Side-chain substitutions in a minibinder against PTS sugar transporter subunit IIA

The target is PTS sugar transporter subunit IIA from a Gemmatimonadota bacterium, possibly one domain of it.

Target sequence: MSLHDFFAPESIDLALHAADRQAALAASVRLLRLDARAEETLLRVLNRREQLGSTGMGRGIAIPHCRSLVVPRLRMAYARLAEPLPWDAIDGKPVHHVFLIVAPPLEVSNQYLPTLGQLAGFAKEPGNLEKLELVQTAGEFLELFGPKKS

Starting binder sequence: QKEKEKEKEEIEEKKDKLILEMLKLDVLIQDILIYVYNIIKNGGSKEGFVIPFSNIPKNFSDKEIIKYLIKQLIIYLKMQKILKKLYKSQ

Structure prediction before any mutation:
């Protein structure tokens, strides 16, 4: 299973403008192209999750995540912020990369924890964040998270 | 000088390991919270709900599940404090 399978091309924004964390989170949810009611539901759940402890994992990355019935399968969105934003990240630094992860309930899918693990592994691998910063198209983004070529 | 570089590498590995463990624990805590919420909405019935896969015994009472959840929250908060200290020491 490759992470690129969870991203639709329209769910990738390489220059997202937002005034603050809340606006960036809302804009990231809109990348999933859900109806207004589903967006409102997700934002409520995601905001509550952030209150338990910021999803800013350091190195400029935030991983807002939740389970919700509004998706029938695991979905991801990516936003590279045009300007880094305060996110109360664990390392005290602003966030530049936002990976939104919405999983269906555990009864429907067991892919949530492996996906979070793969993303954390991507972030710690030397050179990967530098490659991510250089991405200029959704296609390039998807290739970075696709199956490795020999 | 080599000793200082080795120490920095060990600290970065500890940070990465703690981040991964905190993510695992975060998922577990959220799944337990969803499970408990769903049972409450269903009048206390566990019928049709999946117990989180993280080794909660199937015969746990509601009180035992809540105690387990509190224990996991305490562990999560301890890890967060350790991780914050590691970033402050740089």

All structures and binding changes here are computed from predicted interfaces, and none is measured.

The first variant combines Ile19→Trp and Asp26→Gln in the binder's first helix. Ile19 rests against target Met57, while Asp26 forms a salt bridge with target Arg49 and a hydrogen bond with target His65. Predicted binding is worse than for the starting design, which remains the parent. Trp19 reaches target Met57, Ile63 and Ile90, but Gln26 only grazes target Gly53, and the binder shifts position. The added bulk, the lost polar contacts or both could be responsible.

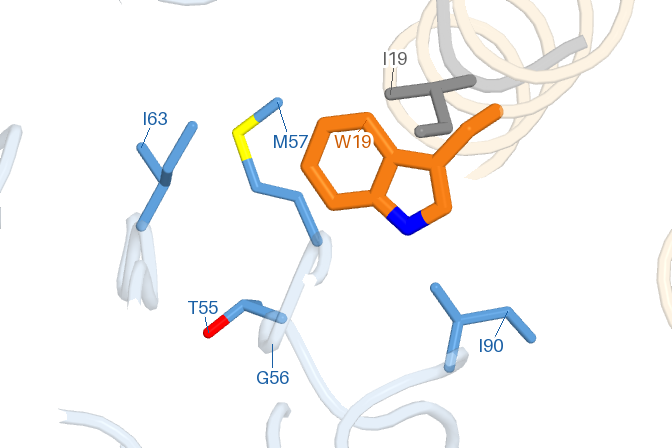
Ile19→Trp near target Met57, Ile63 and Ile90, with the old side chain gray, the new one orange and target residues blue. The close-ups each come from a single predicted structure, whose polar contacts are dashed; the text follows the consensus of the predictions, so the two can differ.

The next variant makes Asp31→Phe in the first helix, Phe49→His in the loop and Gln80→Glu in the second helix. Asp31 pairs with target Arg67, while Phe49 and Gln80 brush target Glu107 and Ile90, respectively. In the model, the complex is greatly destabilized, and the parent stays. No reliable binding arrangement emerges. Losing the salt bridge to Arg67 is a plausible cause, though the three substitutions cannot be separated.

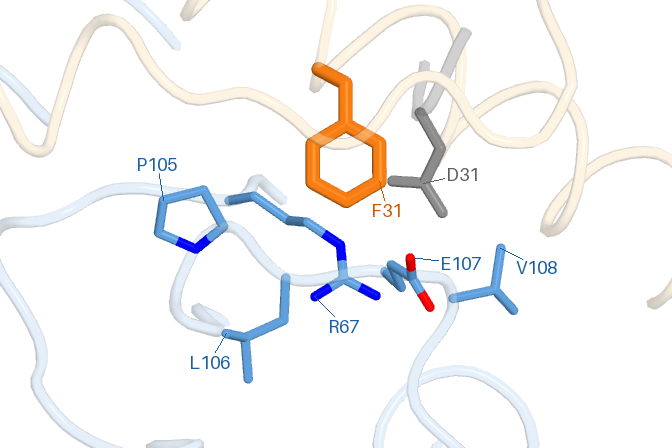
Asp31→Phe beside target Arg67 and the stretch from Pro105 to Val108.

Val50→Trp comes paired with Tyr87→Asp. In the binder's loop, Val50 lies against target Leu106 and Glu107 and hydrogen-bonds to the latter through the backbone. In the second helix, Tyr87 covers target Ile90 and Asp91. These changes would probably compromise binding severely, so neither is kept. The model cannot place this variant with confidence. Aspartate may be repelled by target Asp91, and tryptophan may crowd the loop.

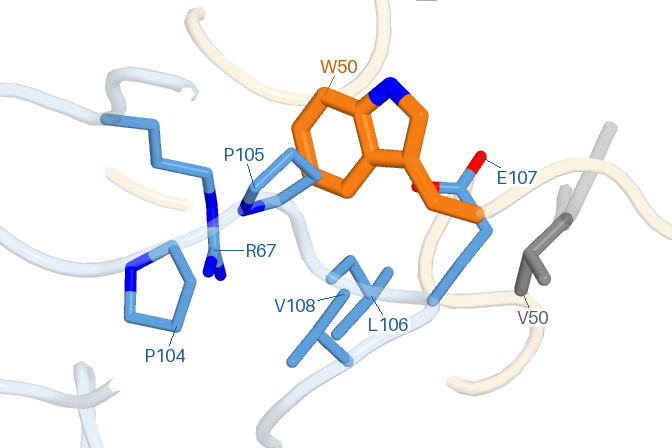
Val50→Trp laid onto the parent's pose, near target Arg67, Leu106 and Glu107.

Leu77→Tyr alters a second-helix residue that has no consistent contact with the target. This variant is predicted to bind more strongly and becomes the parent. Tyr77 leans on target Leu52 and hydrogen-bonds to its backbone. Elsewhere, binder Leu23 gains contact with target Leu116, and binder Asp26 and Tyr76 make new contacts with target Arg49. Tyrosine probably helps by spanning a gap that leucine cannot, with a ring for packing and a hydroxyl for bonding.

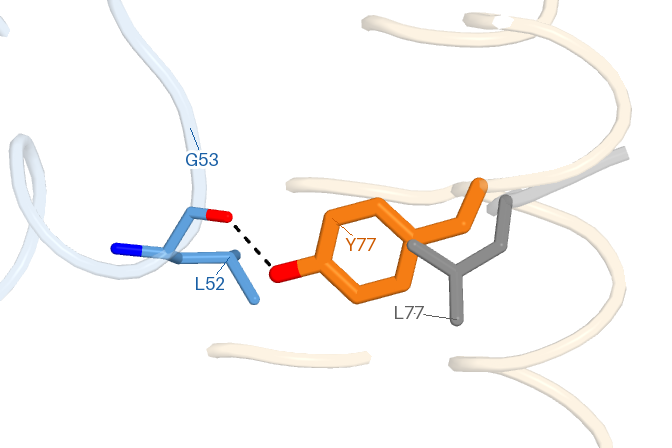
Leu77→Tyr beside target Leu52 and Gly53.

Gln30→Glu and Val50→Glu follow together. Gln30, in the first helix, touches target Arg49, and Val50 has no steady target contact in this parent. The computed effect on binding is favorable, and both are carried forward. Glu30 nestles against target Cys66, Arg67 and Tyr112, hydrogen-bonding to the Arg67 backbone and to Tyr112. Glu50 just skims target Leu106, and binder Asp26 loses its packing against target Arg49. The contacts point to Glu30, whose carboxylate is a good hydrogen-bond acceptor, but its contribution is not isolated.

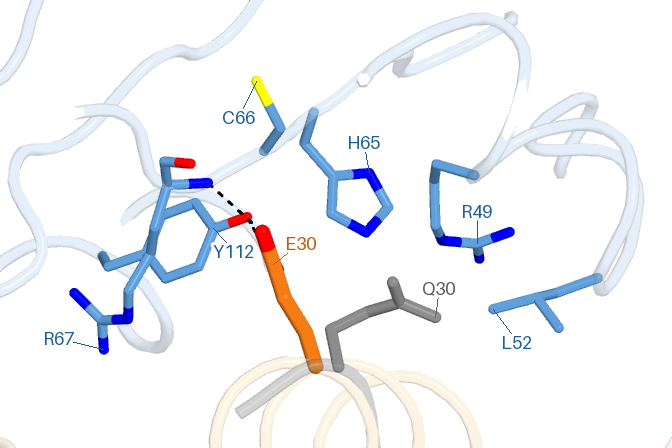
Gln30→Glu among target Arg49, His65, Cys66, Arg67 and Tyr112.

Tyr87→Met replaces the ring lying on target Ile90 and Asp91 with a flexible chain. The prediction is worse than for the parent, so tyrosine stays. Met87 touches the same two residues, leaving the loss unexplained by contacts. A rigid, polar-tipped ring may simply fit this surface better.

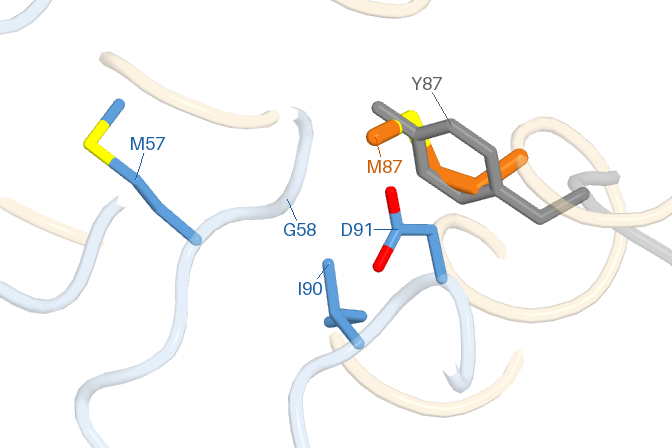
Tyr87→Met near target Met57, Gly58, Ile90 and Asp91.

Leu83→Ala trims another second-helix residue that rests on target Ile90. When it is modeled, the complex is destabilized, and the parent is retained. Ala83 still touches Ile90. Binder Met22 gains contact with that residue as binder Gln80 loses it, and binder Lys84 forms a salt bridge with target Asp88. These adjustments apparently do not make up for leucine's larger hydrophobic surface.

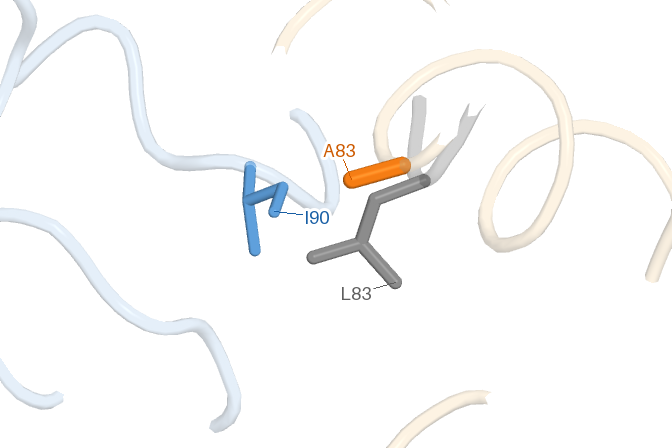
Leu83→Ala beside target Ile90.

Leu83→Ile and Tyr87→Phe are conservative changes to the same two residues over target Ile90 and Asp91. Together they would probably weaken binding, and both are dropped. Each new residue keeps its predecessor's partners, while binder Met22 again replaces Gln80 against target Ile90. The contacts offer no clear explanation, although isoleucine's different branching or the missing hydroxyl could matter.

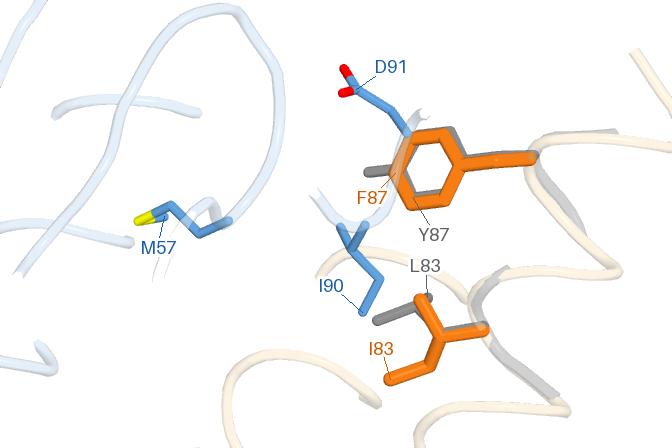
Leu83→Ile and Tyr87→Phe near target Met57, Ile90 and Asp91.

Another variant joins Glu30→Asp with Lys84→Pro. Glu30 holds the hydrogen bonds to target Arg67 and Tyr112, and Lys84, in the second helix, touches target Ile90. It is predicted to be a much weaker binder than the parent and is set aside. No dependable pose is found. Aspartate keeps the charge but is one carbon shorter and may fail to reach its partners. Proline, which lacks a backbone amide hydrogen, may also disrupt the helix.

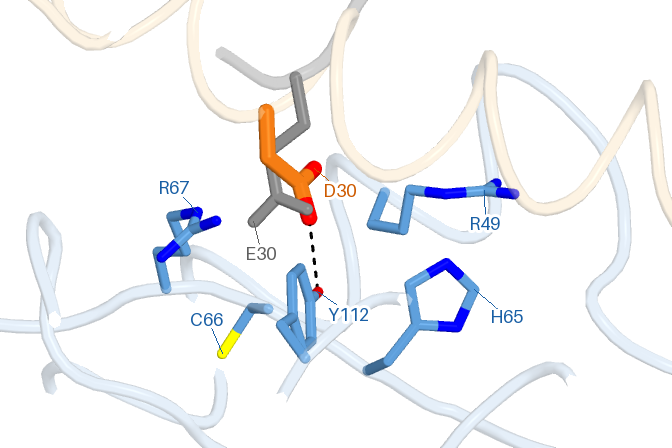
Glu30→Asp near target Cys66, Arg67 and Tyr112.

Glu30→Asp returns with Lys24→Leu, which changes a first-helix residue lying against target Leu113. The modeled effect is strongly unfavorable, and the parent is unchanged. Again the binder has no well-defined placement. Since both variants carrying Asp30 fare so poorly, side-chain length probably matters there, though each has a second substitution that could be to blame.

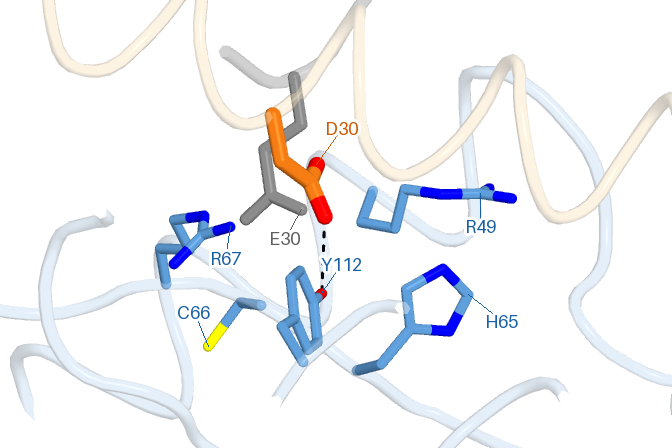
Glu30→Asp with target Arg49, His65, Cys66, Arg67 and Tyr112.

Lys15→Ile, Asp26→Ser and Gln80→Arg arrive together. Lys15, in the first helix, has no lasting target contact. Asp26 engages target Arg49 and His65, and Gln80 rests on target Ile90. Computed binding is better, making this variant the parent. Ile15 lightly touches target Arg59, and Ser26 keeps the hydrogen bond to target His65 without the salt bridge. Arg80 lies along target Gly53 and Ile90 and hydrogen-bonds to the backbone of target Ser54.

Nearby, binder Ile19 and Tyr87 gain contact with target Met57, and Tyr87 hydrogen-bonds to its backbone. Binder Glu30 stops packing on target Tyr112, and binder Lys84 leaves target Ile90. Arginine's long reach may help seat the second helix, but credit belongs to the three substitutions jointly. The salt bridge to target Arg49 appears dispensable in this setting.

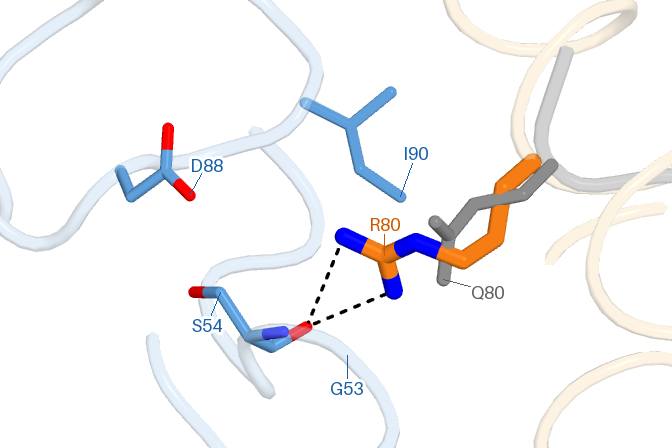
Gln80→Arg near target Gly53, Ser54, Asp88 and Ile90.

The following variant carries Ile29→Val, Pro52→Asn and Tyr87→Phe. Ile29, in the first helix, grazes target Leu52, and the loop's Pro52 sits against target Leu106. Tyr87 now contacts target Met57, Gly58, Ile90 and Asp91. The modeled complex is less stable, so the parent stands. Val29 still grazes its partner, Asn52 has no steady contact, and Phe87 keeps only Ile90 and Asp91. Binder Met22, Leu23 and Lys84 gain some packing, but binder Glu12 loses its salt bridge to target Arg59. Phenylalanine cannot hydrogen-bond to the Met57 backbone, which may contribute, as may the lost proline contact.

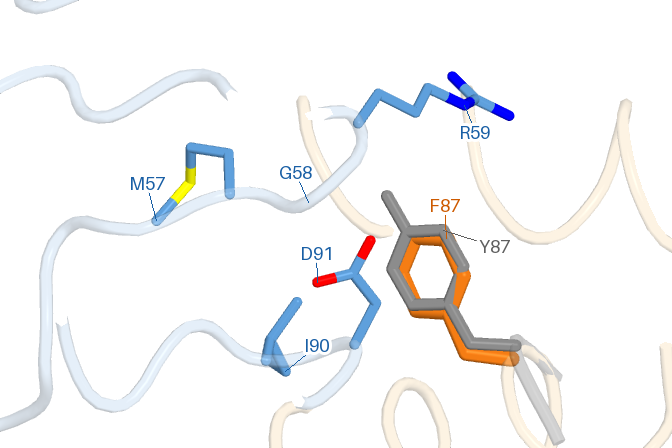
Tyr87→Phe near target Met57, Gly58, Arg59, Ile90 and Asp91.

Ile19→Leu, Lys24→Gly and Tyr77→Pro change binder residues that touch target Met57, Leu113 and Leu52, respectively. Binding would probably suffer greatly, and none is adopted. The model yields no trustworthy arrangement. Glycine and proline both tend to destabilize helices, and here they also remove side chains that reach the target. Little can therefore be concluded about Leu19.

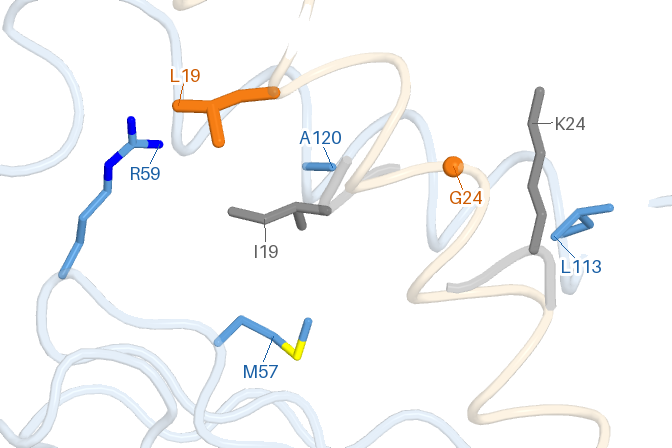
Ile19→Leu and Lys24→Gly laid onto the parent's pose, near target Met57, Arg59, Leu113 and Ala120.

Ile51→Leu reshapes a loop residue in glancing contact with target Arg67 and Pro105. Its predicted binding is about the same as the parent's, and isoleucine stays. Leu51 settles against Pro105, suggesting that either hydrophobic shape fits here and that firmer local contact need not bring a gain.

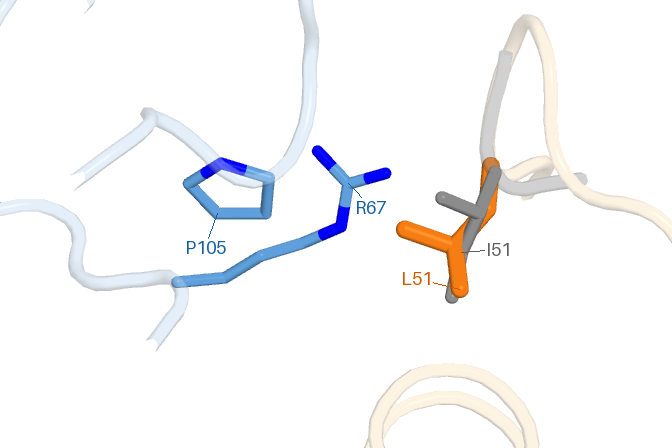
Ile51→Leu beside target Arg67 and Pro105.

Val27→Ala shortens a first-helix residue that sits against target Tyr112 and Leu113. The computed effect is unfavorable, and valine is kept. Ala27 retains only Tyr112, and binder Lys24 also loses touch with target Leu113. Valine's two methyl groups probably provide the bulk needed to cover this hydrophobic patch.

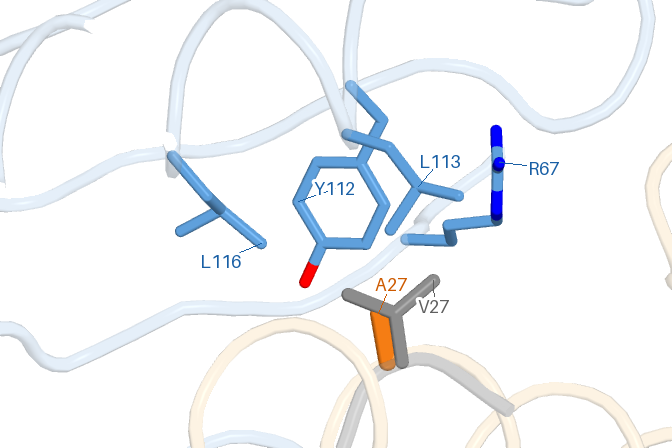
Val27→Ala near target Arg67, Tyr112, Leu113 and Leu116.

Leu23→Glu changes a first-helix residue in light contact with target Ile63, His65, Leu113, Leu116 and Ala120. The prediction is far worse, and the parent is retained. No convincing pose remains. Burying a charge among mostly nonpolar residues is probably costly, even where the original side chain touches them only loosely.

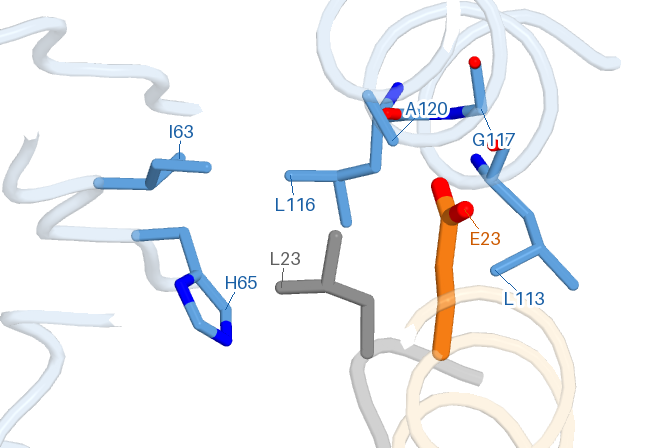
Leu23→Glu laid onto the parent's pose, among target Ile63, His65, Leu113, Leu116, Gly117 and Ala120.

The best design overall carries Lys15→Ile, Asp26→Ser, Gln30→Glu, Val50→Glu, Leu77→Tyr and Gln80→Arg. It is predicted to bind far better than the starting design, with a confidently modeled interface.

Final binder sequence: QKEKEKEKEEIEEKIDKLILEMLKLSVLIEDILIYVYNIIKNGGSKEGFEIPFSNIPKNFSDKEIIKYLIKQLIIYYKMRKILKKLYKSQ

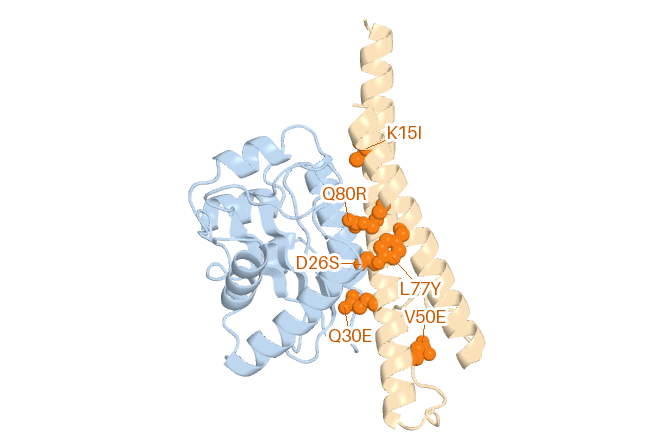
The whole final complex, with the target pale blue, the binder pale orange and the side chains that differ from the start as orange spheres.

Along the binder's first helix, the predictions favor hydrophobic Leu23 and Val27 facing the target patch around Leu113, with Ile19 and Met22 on target Met57. Polar contacts flank this core. Binder Glu12 and Asp16 pair with target Arg59, Ser26 bonds to target His65, and Glu30 and Asp31 engage target Arg67, with Glu30 also bonding to target Tyr112. In the loop, binder Pro52 and Phe53 cover the target from Leu106 to Asn110, and position 51 accepts isoleucine or leucine.

On the second helix, the predictions favor Leu83 against target Ile90 and long side chains that both pack and hydrogen-bond to the target's backbone: Tyr77 to Leu52, Arg80 to Ser54 and Tyr87 to Met57. They disfavor a negative charge at binder position 23, alanine at 27 or 83, and methionine at 87. On evidence from combined substitutions only, they also argue against shortening Glu30, replacing Asp31 with phenylalanine, removing the Tyr87 hydroxyl, and putting proline or glycine into the helices.